# Replacements in an antibody Fv directed at a DUF4224 domain-containing protein

The surface that the binder covers on the target, a DUF4224 domain-containing protein, is built from helices and loops, with hydrophobic side chains lying among polar and charged ones. All structures and binding outcomes described here are computed rather than measured.

Target sequence: MSNETPGALTFQDLQQITGYQRRSDVEKALISQGVRMFRGRCGPWTTLVLINHAGGIRAPNTERYDSDIL

Starting Fv: VH: EVQLVQSGAEVKKPGESLKISCKGSGYTFTNHFIGWVRQMPGKGLEWMGDIDPNNDLKTYSEKFKVQVTISADKSISTAYLQWSSLKASDTAMYYCARGLPARGLWNFKLLYYWGQGTLVTVSS VL: DIVMTQTPLSLSVTPGQPASISCRSSQSLVNFNGITNLHWYLQKPGQSPQLLIYKVSNRAYGVPDRFSGSGSGTDFTLKISRVEAEDVGVYYCSQSPKVPVTFGQGTKVEIK

Backbone model:
Amino acid sequence: MSNETPGALTFQDLQQITGYQRRSDVEKALISQGVRMFRGRCGPWTTLVLINHAGGIRAPNTERYDSDIL
Amino acid sequence: EVQLVQSGAEVKKPGESLKISCKGSGYTFTNHFIGWVRQMPGKGLEWMGDIDPNNDLKTYSEKFKVQVTISADKSISTAYLQWSSLKASDTAMYYCARGLPARGLWNFKLLYYWGQGTLVTVSS
Amino acid sequence: DIVMTQTPLSLSVTPGQPASISCRSSQSLVNFNGITNLHWYLQKPGQSPQLLIYKVSNRAYGVPDRFSGSGSGTDFTLKISRVEAEDVGVYYCSQSPKVPVTFGQGTKVEIK
């Protein structure tokens, strides 16, 4: 396990987070979740900032039905 | 109000097929994972797998991967758990549970709302 | 697989007294966002499980403040400051999102 680039999440990290093994499935999960990614020779990767950005930009309030999300 | 309503109890014989359902209401169905949890009589909770209805991606526990099929029909806001050939050891309570919103990865697979459970009894 | 180990497996408590349940994970539950993904569920007799506490210490909607969670890394504790009759049931610790999602064996809490 390497943290050579702070805030970067490798393909292996994303496999662990999403539970998917294949590159195409991990990419689909990132797209579905609104997370910008970069394509590298060792697979897709992203950053903590980009994941947090997607999470902080939730669907418009009119699509939020669950008031107890904290 | 978020609700997960599961199909009714089932009494089956070994070798029969079965498909039980979990209908979500009060929210946008495609925004949340639906997971399935087994509880054998007198035992603890076992996660079986889940589905993301937005992209139809599924994850299974290795224990259940060849025993069941998880699916969803987003047009009727319903997730399914299916056996092609039931065994007596499949006798259990089965819960569906909804995750938090999937956007941004951080609330992934946290089981927040639960259905009422479907009791499946498989006996000769 | 991350194994979740609870102690004790059974607990008999006099009403009004405190209770404490331990949960240990076989691996650290700290995620890449710096948040620890340890959750507690309660299954009351004859009912579905309900989320009690998420991410170590956050009470779910409607959960009384007599319930508190603590811990870090691999060692976690659920405390009930004053046990009431409605608190009987089986308590499960759980981790997600690492696949497979896993639960502890459960701790049955009874009133004495």
């Amino acid at each position: 396990m390497s943290n050579e680039t702070p805030g970067a999440l490798t393909f292996q990290d994303l496999q662990q987070i999403t539970g998917y093994q294949r590159r195409s499935d991990v990419e689909k999960a990132l797209i579905s979740q609104g997370v910008r990614m970069f394509r590298g020779r060792c697979g897709p990767w992203t950053t903590l900032v980009l994941i947090n950005h997607a999470g902080g930009i939730r669907a418009p309030n009119t699509e939020r039905y669950d008031s107890d999300i904290l | 109000e978020v609700q997960l309503v599961q199909s009714g109890a089932e009494v089956k014989k070994p070798g029969e097929s079965l498909k039980i359902s979990c209908k979500g209401s009060g929210y946008t169905f495609t925004n949340h994972f639906i997971g399935w949890v087994r509880q054998m009589p007198g035992k603890g909770l076992e996660w079986m797998g889940d589905i993301d209805p937005n992209n139809d991606l599924k994850t299974y526990s290795e224990k259940f991967k060849v025993q069941v099929t998880i699916s969803a029909d987003k047009s009727i806001s319903t997730a399914y758990l299916q056996w092609s050939s039931l065994k007596a050891s499949d006798t259990a309570m089965y819960y569906c549970a909804r995750g938090l919103p999937a956007r941004g990865l951080w609330n992934f697979k946290l089981l927040y709302y639960w259905g009422q459970g479907t009791l499946v009894t498989v006996s000769s | 697989d991350i194994v979740m180990t609870q102690t004790p497996l059974s607990l008999s408590v006099t009403p009004g007294q405190p209770a404490s349940i331990s949960c240990r994970s076989s691996q650290s539950l700290v995620n890449f966002n710096g948040i620890t993904n340890l959750h507690w569920y309660l299954q009351k007799p004859g009912q579905s499980p309900q989320l009690l506490i998420y991410k170590v210490s956050n009470r779910a909607y409607g959960v009384p403040d007599r319930f508190s969670g603590s811990g870090s890394g691999t060692d976690f504790t659920l405390k009930i400051s004053r046990v009431e009759a409605e608190d009987v049931g089986v308590y499960y610790c759980s981790q997600s999102p690492k696949v497979p999602v896993t639960f502890g064996q459960g701790t049955k809490v009874e009133i004495k």

Numbering is sequential along each chain. The prefixes H: and L: mark the binder's heavy and light chains, and unprefixed residues belong to the target. Each candidate is made from the running best, initially the starting Fv, whose placement on the target is uncertain.

## L:V99S

L:V99, in CDR-L3, has no assignable starting contacts. As far as binding the target goes, L:V99S is predicted to be roughly neutral, and it is not kept. The serine only grazes G19, apparently adding little.

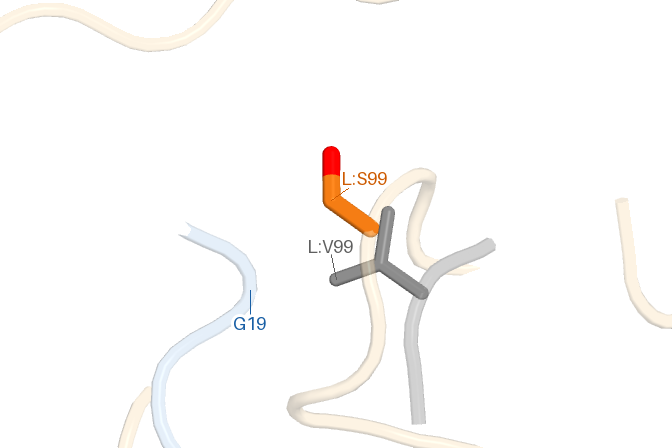
L:V99S beside G19, with the old side chain gray, the new one orange and target residues blue. Throughout, dashed lines are the polar contacts of just the one model drawn; only those that persist from model to model count as bonds in the text.

## H:N55R/H:K109T

This candidate adds a positive charge to CDR-H2 and removes one from CDR-H3, at positions without established partners. Our calculations indicate that the pair disfavors complex formation. No reliable pose emerges, and the two effects cannot be separated.

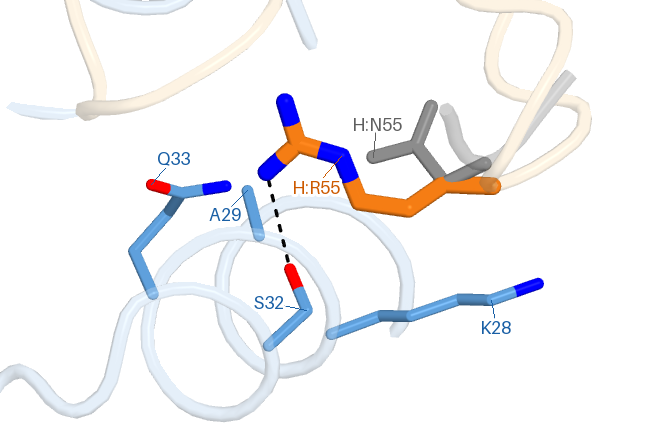
H:N55R with K28, A29, S32 and Q33.

## H:L57R/H:N107T

A CDR-H2 leucine becomes charged and a CDR-H3 asparagine loses its amide; their original contacts are unresolved. Against the running best, the pair likely loses on predicted binding. The placement remains too uncertain to implicate either replacement.

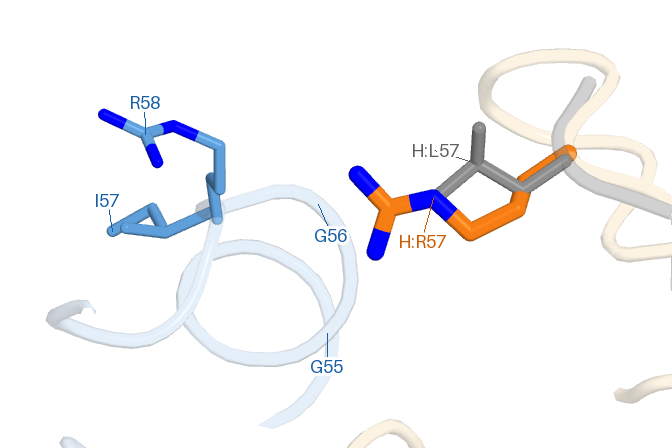
H:L57R with G55, G56, I57 and R58, the old binder overlaid on the new pose.

## L:F32K

Lysine replaces an aromatic CDR-L1 residue whose partners are undefined. According to the structural model, L:F32K decreases binding. There are no dependable contacts to explain why.

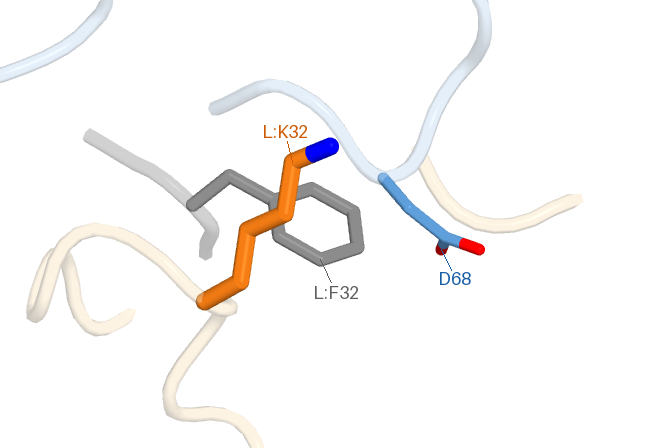
L:F32K with D68, the old binder overlaid on the new pose.

## H:L57K

H:L57, still without assigned contacts, becomes lysine. For binding the target, H:L57K is predicted to be detrimental. The pose is unsettled, but positive charge may suit this position poorly.

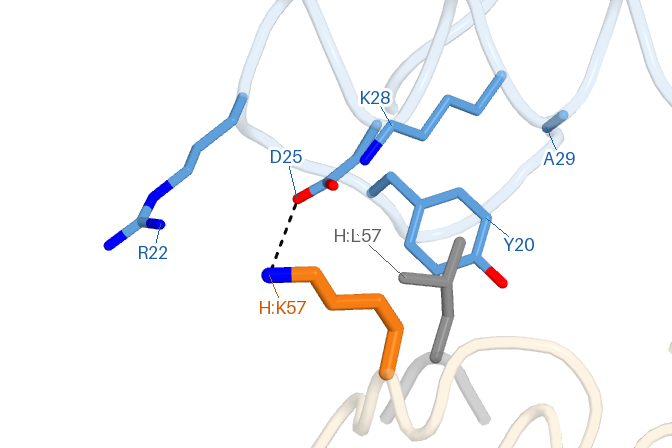
H:L57K with Y20, R22, D25, K28 and A29.

## L:K98D

This replacement reverses a CDR-L3 charge with no known partner. Our calculations indicate that L:K98D disfavors complex formation. Without a credible pose, the cause remains open.

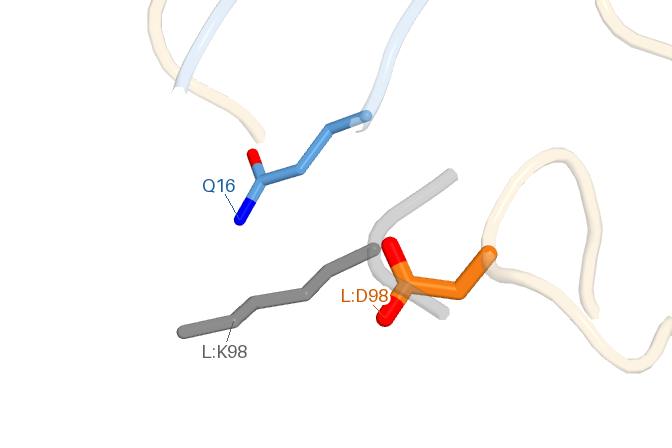
L:K98D with Q16.

## H:L57N

The same unplaced CDR-H2 leucine becomes a neutral amide of similar size. Against the running best, H:L57N is expected to lose on binding. No contacts can be trusted, but the result suggests that losing hydrophobicity matters even without added charge.

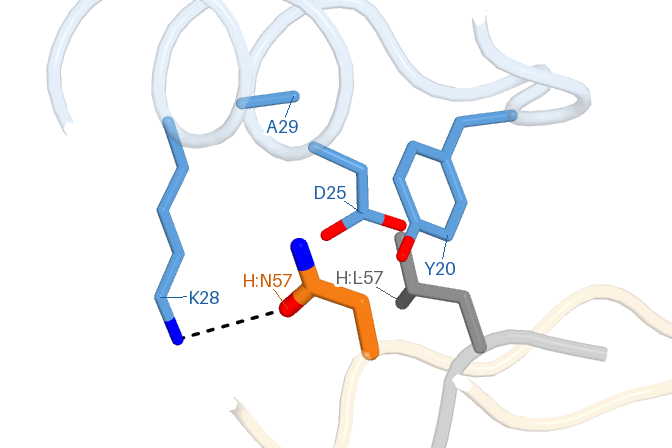
H:L57N with Y20, D25, K28 and A29.

## H:D52M/H:K109R

The running best is still the starting Fv, where neither H:D52 in CDR-H2 nor H:K109 in CDR-H3 has defined contacts. According to the structural model, the pair increases binding, and both are carried forward.

A pose now emerges. H:M52 rests against S32, while H:R109 hydrogen-bonds to Y20 and the T18 backbone. Arginine's broad guanidinium group may bridge these acceptors better than lysine's amine, although neither replacement is tested alone.

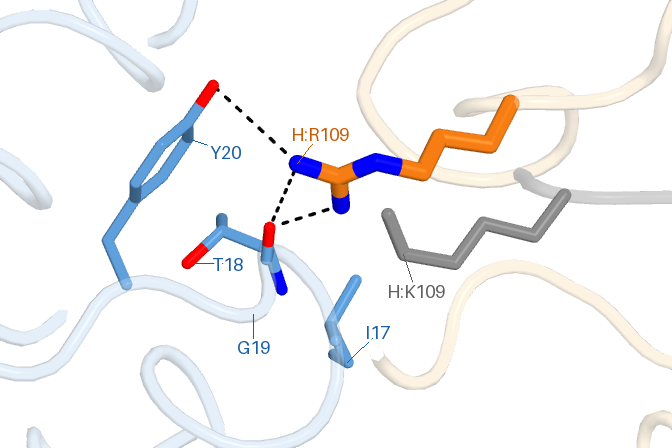
H:K109R with I17, T18, G19 and Y20.

## H:R109I/L:R59Y

H:R109 bonds to T18 and Y20, whereas L:R59 in CDR-L2 merely brushes D66. As far as binding goes, this pair is predicted to be strongly detrimental, and it is discarded. The pose becomes uncertain again. Isoleucine's side chain cannot donate hydrogen bonds, a plausible cause, though L:R59Y may contribute.

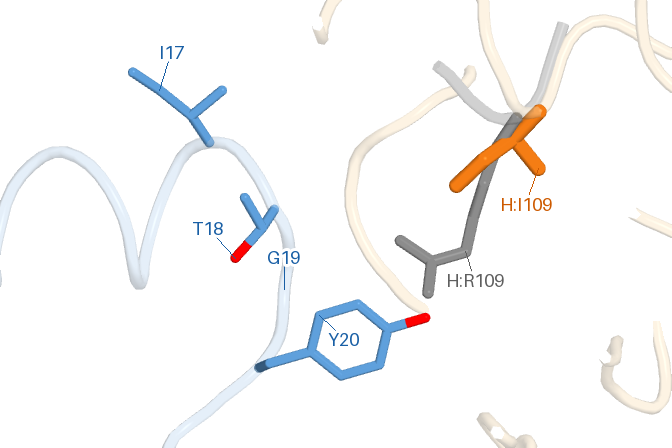
H:R109I with I17, T18, G19 and Y20.

## H:M52D/H:G104N

H:M52, which lies against S32, reverts to aspartate. In CDR-H3, asparagine replaces H:G104, which skims Q33, V35, I51, A54 and G55. Our calculations indicate that the pair favors complex formation, making this the running best.

H:D52 only grazes Y20 and S32, but H:N104 packs against L70 and hydrogen-bonds to its backbone. H:N54 and H:N55 gain bonds to S32 and H:L110 meets I69, while H:L57 leaves A29, H:F108 leaves Q33 and L:Y61 leaves Y65. The new amide may secure the target's C-terminal end, though its effect is not isolated.

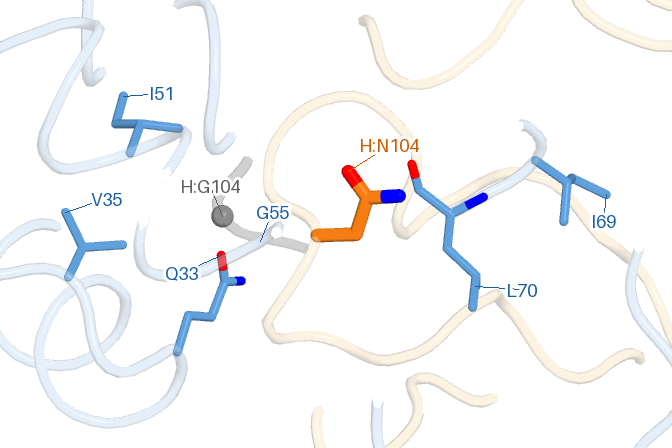
H:G104N with Q33, V35, I51, G55, I69 and L70.

## L:F32P

The ring of L:F32 now covers L9, D13, Q16 and I17. Against the running best, L:F32P likely wins on computed binding and is kept.

Proline retains only L9. H:N104 gains a backbone hydrogen bond to Q33, while the contacts of H:N55 with S32, H:F108 with T18 and H:L110 with I69 lapse. The contacts do not readily explain the gain; proline may favorably constrain CDR-L1.

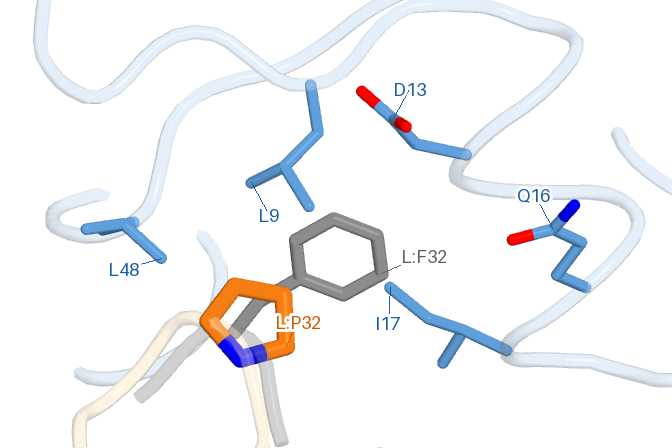
L:F32P with L9, D13, Q16, I17 and L48.

## H:L100A

H:L100, in CDR-H3, lies against Y65 and I69. According to the structural model, H:L100A increases binding, and it joins the running best.

Alanine keeps I69, and neighboring H:P101 gains a main-chain hydrogen bond with the A59 backbone while releasing L70. H:N31 reaches I57 and H:L57 regains A29, although the bonds from H:N54 to S32 and H:R98 to Y65 disappear. A smaller side chain may let the two backbones approach more closely.

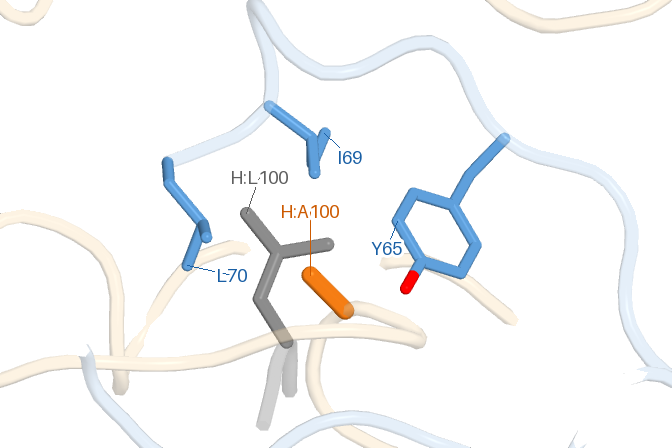
H:L100A with Y65, I69 and L70.

## L:V99H

L:V99 now sits against G19. For binding the target, L:V99H is predicted to be detrimental, so valine stays.

Histidine keeps G19 and adds backbone hydrogen bonds with Q16, while H:T59 meets Y20 and H:L105 meets I17. However, H:N31 leaves I57, H:L57 leaves A29 and H:W106 loses its bond to N52. Accommodating the larger residue may cost more across the interface than it gains locally.

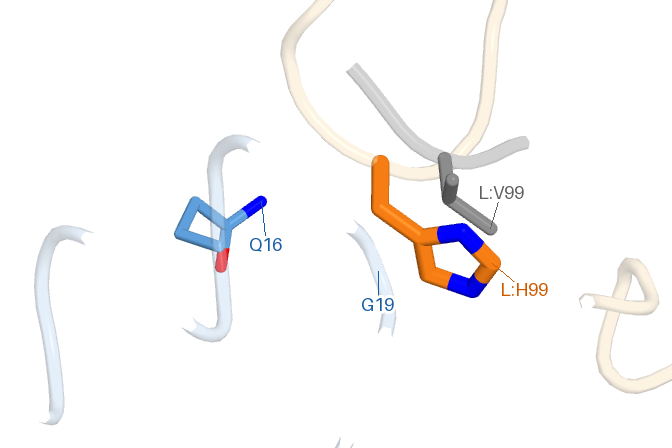
L:V99H with Q16 and G19.

## H:P101S/H:A102G

In CDR-H3, H:P101 bonds to the A59 backbone and contacts E63 and Y65, while H:A102 contacts R58, Y65 and L70. Our calculations indicate that the pair strongly disfavors complex formation, and it is dropped.

The pose shifts, leaving serine just touching I69 and glycine just touching Q33. Contacts form elsewhere, but H:V2 loses E63, H:N31 loses I57 and H:A100 loses I69. Both replacements increase backbone freedom, which probably undermines the loop's shape.

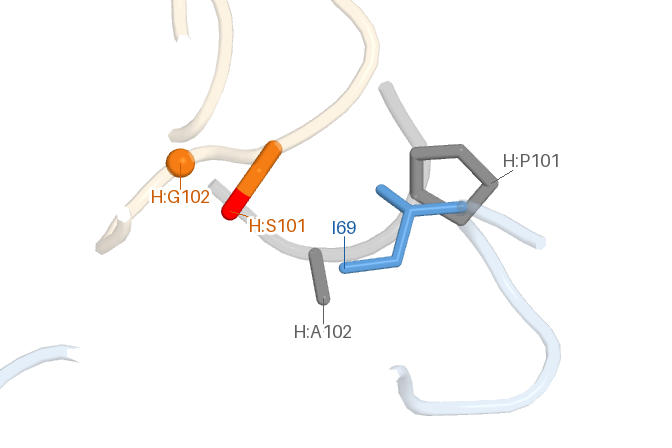
H:P101S/H:A102G with I69, the old binder overlaid on the new pose.

## H:L57H/L:R59K

H:L57 nestles among Y20, D25, K28 and A29, and L:R59 brushes D66. Against the running best, the pair likely loses heavily on predicted binding and is not retained.

Histidine hydrogen-bonds to D25 but gives up A29, and lysine finds no lasting partner. Despite other new bonds to Y20 and S32, H:P101 loses A59 and H:A102 loses Y65 and L70. A preference for nonpolar packing would fit every H:L57 variant, though L:R59K may share responsibility.

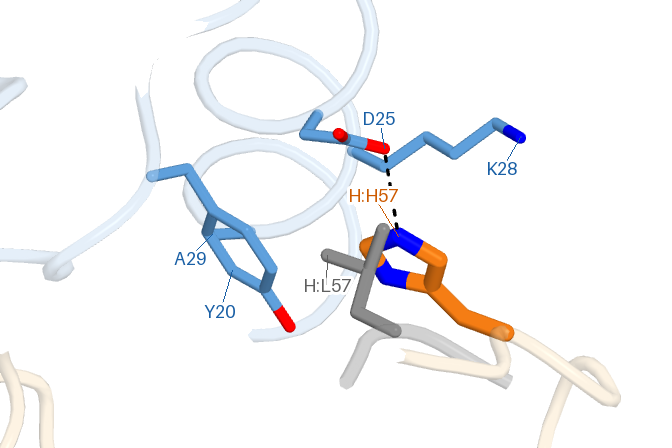
H:L57H with Y20, D25, K28 and A29.

## H:F33S

H:F33, in CDR-H1, makes only glancing contact with Y20. According to the structural model, H:F33S greatly decreases binding, so phenylalanine stays.

Serine has no persistent target contact. H:N54 regains its bond to S32, but H:N31 loses I57, H:A100 loses I69 and H:P101 loses A59. Direct contact hardly explains so large an effect; the ring may instead support the neighboring binder loops.

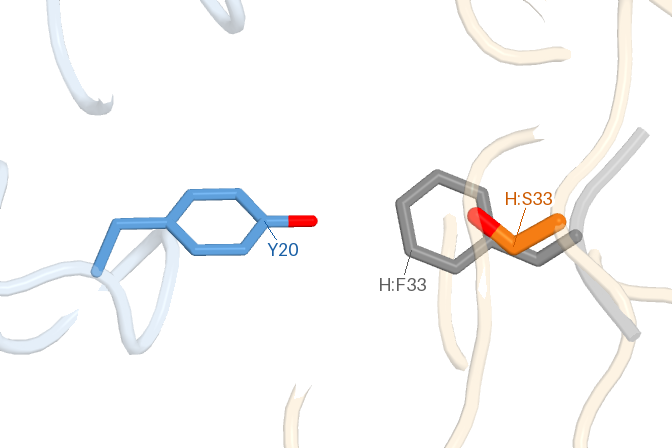
H:F33S with Y20.

## The combined replacements: H:L100A/H:G104N/H:K109R/L:F32P

The best design overall is the candidate that introduces H:L100A. Its predicted binding is far better than that of the start, and its interface is modelled with moderate confidence.

Final Fv: VH: EVQLVQSGAEVKKPGESLKISCKGSGYTFTNHFIGWVRQMPGKGLEWMGDIDPNNDLKTYSEKFKVQVTISADKSISTAYLQWSSLKASDTAMYYCARGAPARNLWNFRLLYYWGQGTLVTVSS VL: DIVMTQTPLSLSVTPGQPASISCRSSQSLVNPNGITNLHWYLQKPGQSPQLLIYKVSNRAYGVPDRFSGSGSGTDFTLKISRVEAEDVGVYYCSQSPKVPVTFGQGTKVEIK

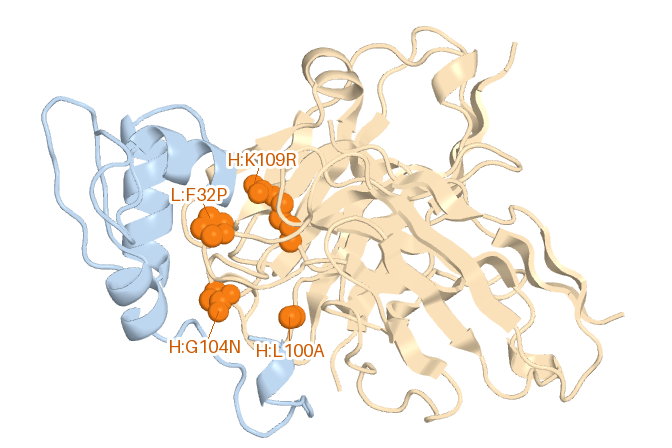
The final complex, with the target pale blue, the binder pale orange and side chains that differ from the start as orange spheres.

The predictions favor an interface carried by CDR-H3. Large hydrophobic residues at H:L105 and H:W106 together cover I17, L48 and I51, while H:A100, H:L110 and H:Y112 gather around I69. Main-chain bonds join H:P101 to A59 and H:R103 to I57, and H:R98 forms a salt bridge with E63. L:Y54 and L:K55 bond to the target's C-terminal backbone.

Single replacements favor a small side chain at H:100, proline at L:32, nonpolar leucine at H:57 and an aromatic ring at H:33. Paired replacements suggest, less firmly, arginine at H:109 for the T18 backbone, asparagine at H:104 beside L70, and the restrained H:P101–H:A102 segment. The predictions argue against polar or charged residues at H:57, lysine at L:32, aspartate at L:98, histidine at L:99, loosening CDR-H3, and trimming H:F33 merely because it makes little contact with the target.